# Nanobody substitutions at an acyltransferase interface

Target, an acyltransferase (possibly a single domain): MEGRLPSKQTYFSPDRKQRSSVGGGVPSDPYLISIGNNVIIAVSVEFVTHDIFYHALNQTYSDLGKFYPHFDTITIEDNVCIGGFSKIMPGVVIGEGAIVAGGSVVTKDVPKGAIVGGNPAKIIGWTEDLAKRRIGENRINYTISNDVEEVEKYYWEILPHNNN

Starting nanobody (VHH): QVQLVETGGGLVQAGGSLRLSCAASGNTSGIVSMGWYRQAPGKQRELVAAIYEGDITDYADSVQGRFTISRDNAKNAVYLQMNSLTPEDTAVYFCNARKLLSKTWRRTEEYWGQGTQVTVSS

Co-folded model of the target and the binder:
Amino acid sequence: MEGRLPSKQTYFSPDRKQRSSVGGGVPSDPYLISIGNNVIIAVSVEFVTHDIFYHALNQTYSDLGKFYPHFDTITIEDNVCIGGFSKIMPGVVIGEGAIVAGGSVVTKDVPKGAIVGGNPAKIIGWTEDLAKRRIGENRINYTISNDVEEVEKYYWEILPHNNN
Amino acid sequence: QVQLVETGGGLVQAGGSLRLSCAASGNTSGIVSMGWYRQAPGKQRELVAAIYEGDITDYADSVQGRFTISRDNAKNAVYLQMNSLTPEDTAVYFCNARKLLSKTWRRTEEYWGQGTQVTVSS
């Protein structure tokens, strides 16, 4: 990633050459968020660009001075996928091709090609291994625009986890 | 900069057990995952079992319930207990580790052992 603050069009708006998809609403500080190409951000992902600890500090430690919100940037590199209901904390860089599992709270940088999950998010795998596993599962190509009966049969009757 | 040494391979009859060990030495700070991969003749190397941050484990479907990965953080070592072995488990088993190179570049480096042969006879 060559720059932390790319042109104004790349903050929360995907580049036209490579598709990025962003669910949810506009964050508080969209100009502090850089999103690369071919990024998928699922529903209800939150980008937290500042904390509110200053409220508590001003109540207890006003003798030391006045405290202000602590801001930082968030960088999402190319080809990243962020699962729904995840929170990305201030200062985090999510490395190229990484996957954030749904429901995660990401508090530190995510290495290129890592899979992270949990709260706080931890490395739970590598995308190279996931790719090899998934390509070997022999699942049919799912097309939801098609016959609902075919979809129902495949997922409830054919897949092994329903073989009781 | 990280050396991985596997031990514990060998010849065993079907239904038997083996325990593989892998010790990491050298500059081991920053290792974020360790695991076992295997490669049978004519096949690609595949993940068998891995242990990640917080002792989170992952297993290939073909070994789930038969193999158990564990770690001794004091020794920077990982172990693979392999039970109920079948001839299809015959392969060279490689220890793998991934280490963070730099917190500013979010990059890792991958290290491999020399491999240990596991042969399961029928």

The site spanned the target's K122–W126 strand, a helix bearing E128, D129 and K132, and loops including E77, V93 and K108–K112. The nanobody's CDR1 and CDR2 met the strand, its framework met the helix, and CDR3 reached the loops, W126 and E128.

All structures and binding outcomes below came from computation, not experiment. Numbering runs sequentially along each chain, without an antibody scheme. Substitutions were always in the nanobody, and each candidate was compared with the reference, the best design up to that point.

## 1. R98→M + R106→M

With this CDR3 pair, predicted affinity decreased sharply, and no reliable complex emerged. R98 had formed a salt bridge with target E128 and rested on W126, while R106 had paired with target E77. Methionine is long but uncharged, so both bridges were forfeited, though their separate importance was unresolved.

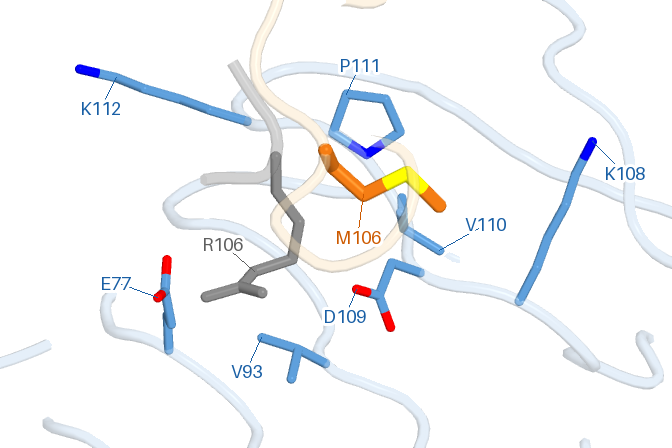
R106→M overlaid on the earlier pose near target E77, V93 and K112, with the old side chain gray, the new one orange and target residues blue. Here and below, any dashes link polar atoms that lie close in one sampled model; a bond that most other predictions lack is treated as absent in the text.

## 2. E53→Y + I56→S

These CDR2 substitutions underperformed badly in silico, leaving the binding mode uncertain. E53 had paired with target K108 and hydrogen-bonded to the I123 backbone, and I56 had lain against target I124. Tyrosine lacks the charge and serine the nonpolar bulk, so either could have weakened the hold on the strand.

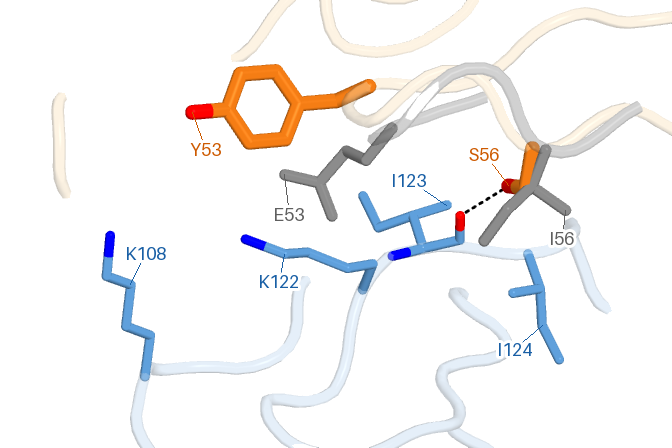
E53→Y + I56→S with target K108, K122, I123 and I124.

## 3. K103→P + R106→Y

The combination was predicted to be severely damaging and could not be placed dependably. K103 had made no lasting target contact, but proline may have constrained CDR3. Tyrosine also put a bulky ring where R106 had met target E77 and V93.

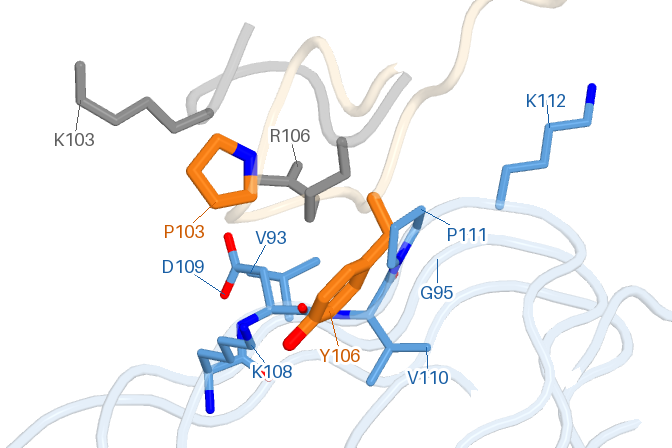
R106→Y + K103→P overlaid on the earlier pose near target V93, G95 and K112.

## 4. S33→N + D58→G

Predicted affinity fell steeply with this pair, and the model settled on no convincing arrangement. S33 in CDR1 had hydrogen-bonded to target W126, a spot where the larger asparagine may have fitted poorly. Glycine removed the CDR2 carboxylate that had paired with target R133.

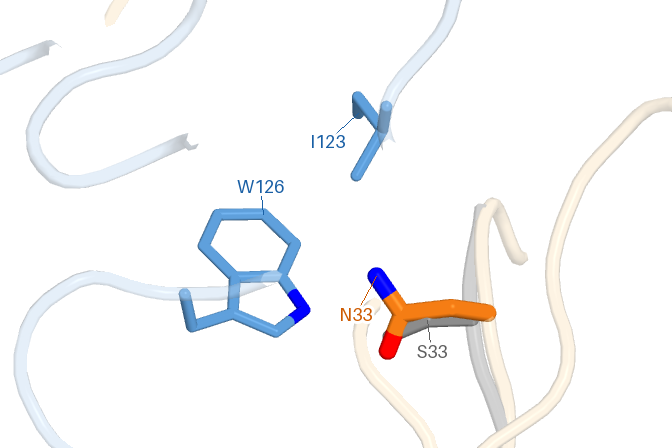
S33→N overlaid on the earlier pose beside target I123 and W126.

## 5. R106→V + R107→D

This candidate outperformed the starting design in silico and became the reference. V106 gave up the salt bridge to target E77 but kept the V93 contact and the backbone hydrogen bond to K112, and added packing against G95 and K112. R107 had lacked a stable partner, whereas D107 lay against target K112 and formed a salt bridge with it.

In CDR2, Y52 also gained contact with target W126, and I56 with K122. A compact side chain followed by an acid plausibly suited this lysine-bearing loop, although the two contributions were not separated.

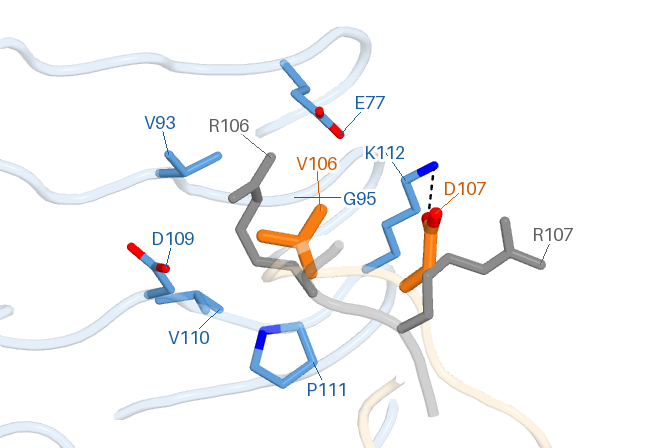
R106→V + R107→D with target E77, V93, G95 and K112.

## 6. L100→K + V106→P

These CDR3 changes were predicted to be highly damaging, with no trustworthy pose. Lysine brought a charge to where L100 had covered the nonpolar ring of target P111. Proline has no backbone NH and restricts the chain, so it may have disrupted the main-chain pairing with target K112.

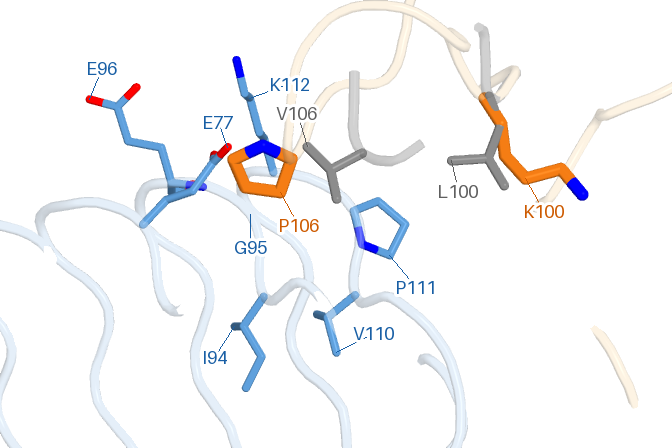
V106→P + L100→K overlaid on the earlier pose near target G95, P111 and K112.

## 7. S33→E + V106→L

The candidate fell far short of the reference in silico, and its placement was unresolved. Glutamate added length and charge where S33 had fitted against target W126. Leucine stayed hydrophobic but reaches farther than valine, possibly crowding target V93 and G95.

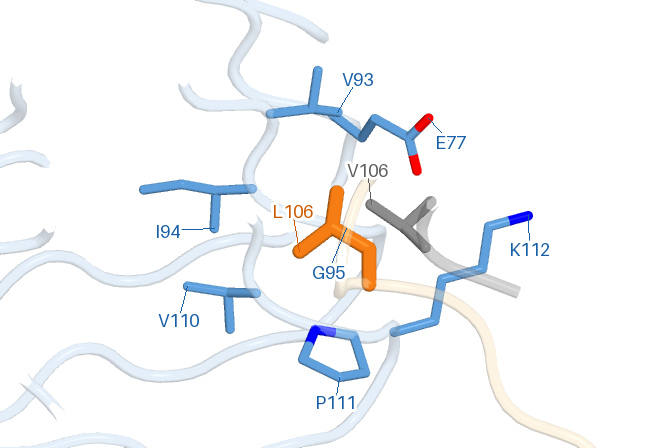
V106→L overlaid on the earlier pose near target V93, G95 and K112.

## 8. T104→S + W105→G

Predicted affinity increased, and this CDR3 pair was carried into the new reference. Neither threonine nor serine at 104 engaged the target consistently, and both tryptophan and glycine at 105 only grazed target D109. D107 lost its packing against target K112 but retained the salt bridge. The contacts did not explain the gain; a smaller, more flexible loop tip may have settled more easily.

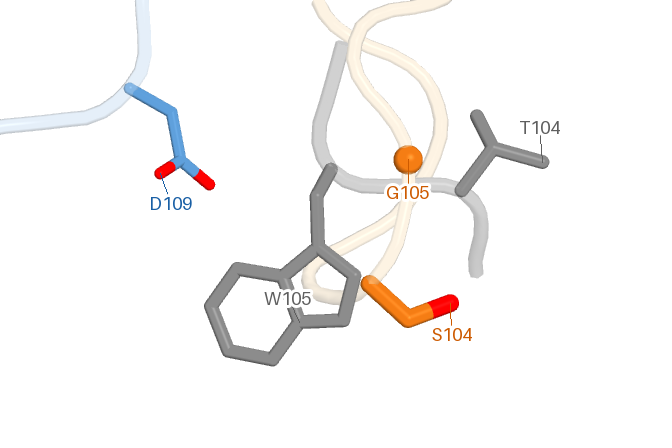
W105→G + T104→S near target D109.

## 9. Y52→F + R98→H

Both substitutions together were predicted to be tolerated, with essentially no change, and the reference stayed. F52 covered target I123–W126 just as tyrosine had, suggesting that the ring mattered more than the hydroxyl. H98 lost the salt bridge to target E128 but stayed against W126 and added a hydrogen bond to it, perhaps in compensation.

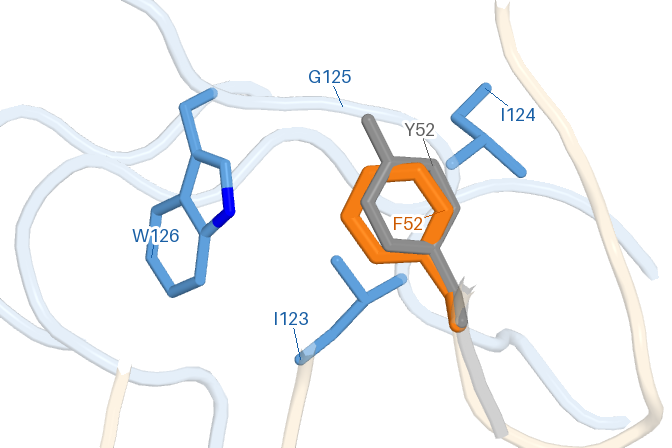
Y52→F against target I123, I124, G125 and W126.

## 10. Y52→Q + V106→Y

This pair underperformed in silico. Q52 hydrogen-bonded to target W126 but packed only against I123, where the ring had spanned I123–W126. Y106 kept target V93 and the K112 backbone bond while losing the packing on G95 and K112. The nanobody's E53 and R98 also lost their salt bridges to target K108 and E128, suggesting a broadly looser fit.

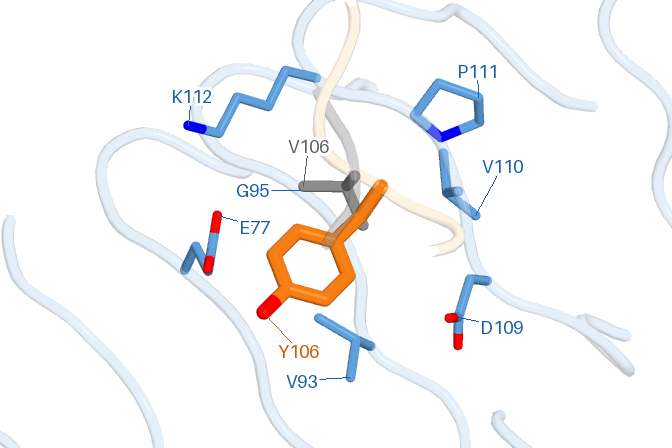
V106→Y with target V93, G95 and K112.

## 11. L100→I + V106→T

Predicted affinity was about level, so neither substitution was kept. I100 sat on target P111 as leucine had. T106, similar to valine in shape, preserved the contacts with target V93 and G95 and the K112 backbone bond, though not the K112 packing. Nanobody E53 regained packing on target K122 and I123 and its bond to the I123 backbone, without net benefit.

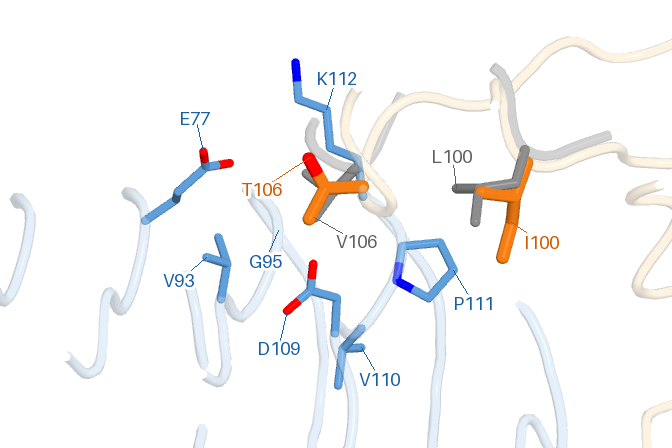
V106→T + L100→I with target V93, G95, P111 and K112.

## 12. R98→M + T108→V

A large decrease in predicted affinity followed, and no credible complex was found. T108 had only brushed target P111 and W126. Methionine at 98 could offer neither arginine's salt bridge to target E128 nor histidine's hydrogen bond to W126. That made it a suspect, but it was never tested alone.

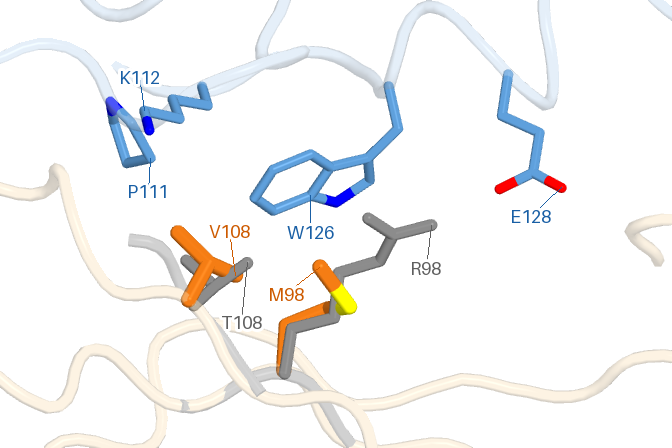
R98→M + T108→V overlaid on the earlier pose near target P111, W126 and E128.

## 13. S33→V + R98→K

This candidate underperformed heavily in silico and yielded no dependable pose. Valine removed the serine hydroxyl beside target W126. Lysine kept the positive charge at 98 but lacked the flat group that arginine and histidine could present to that tryptophan. Either change could have been responsible.

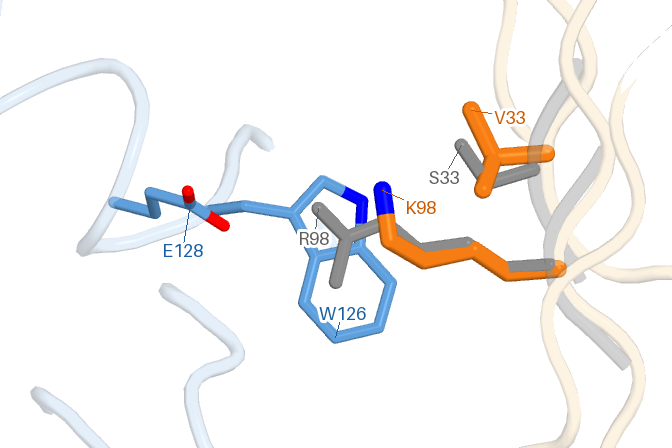
R98→K + S33→V with target W126 and E128.

## 14. Y52→R + D107→V

The pair was predicted to be very damaging, and the nanobody's position became uncertain. Arginine replaced the ring on the largely nonpolar target stretch I123–W126 with a flexible positive side chain, close to target K122. Valine abolished the salt bridge from 107 to target K112.

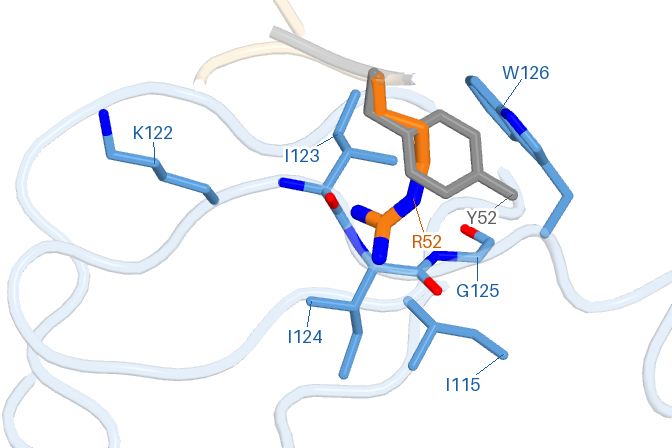
Y52→R overlaid on the earlier pose along target K122–W126.

## 15. D58→V + V106→Q

Predicted affinity decreased, and the reference was retained. D58 had by then only skimmed target I124 and G125, and V58 skimmed just I124. Q106 kept target V93, G95 and the K112 backbone bond, trading K112 packing for a hydrogen bond to D109.

Nanobody E53 recovered its contacts with target K122 and I123, but R45 lost its backbone hydrogen bond to target K132, Y52 lost W126, and I56 lost K122. These scattered losses may have outweighed the gains.

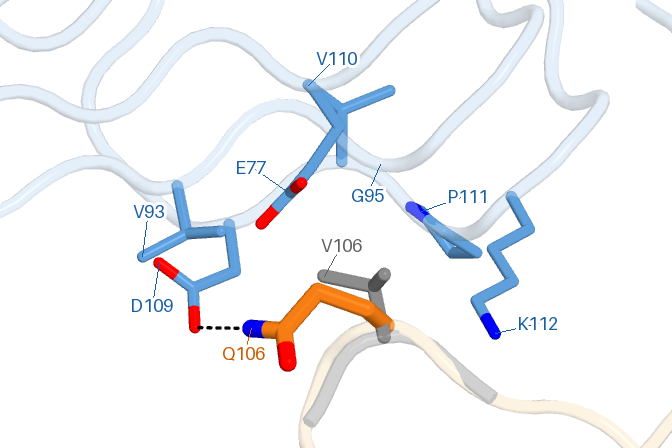
V106→Q with target V93, G95, D109 and K112.

## Final design and target preferences

Candidate 8 was the best overall, carrying T104→S + W105→G + R106→V + R107→D. It far outperformed the starting design in silico, although its modelled interface was only moderately confident.

Final nanobody: QVQLVETGGGLVQAGGSLRLSCAASGNTSGIVSMGWYRQAPGKQRELVAAIYEGDITDYADSVQGRFTISRDNAKNAVYLQMNSLTPEDTAVYFCNARKLLSKSGVDTEEYWGQGTQVTVSS

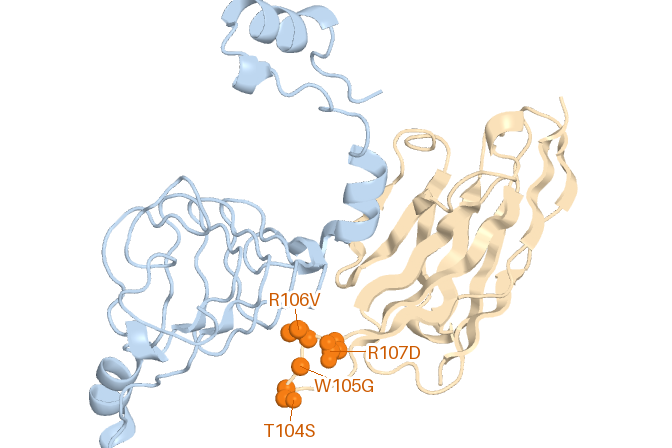
The final complex, with the target pale blue, the nanobody pale orange and side chains that differ from the start as orange spheres.

Because substitutions always came in pairs, preferences at single positions remained inferences. In CDR3, the predictions favored a compact, β-branched valine or threonine at 106, against target V93 and G95 and backbone-bonded to K112. They also favored aspartate at 107 for target K112, leucine or isoleucine at 100 over P111, and small residues at 104 and 105.

Around target W126, they favored serine at 33, an aromatic ring at 52, and arginine or histidine at 98. Nanobody E53 and I56 supplied an acid for target K108 and a nonpolar partner for I124. Also at the interface, but never varied, were nanobody V32 on the strand and framework Y37, R45 and L47 on the helix.

The predictions disfavored candidates with larger residues at 33, glutamine or arginine at 52, methionine or lysine at 98, lysine at 100, proline at 103 or 106, or long or bulky replacements at 106, as well as those lacking the acid at 53 or the one gained at 107.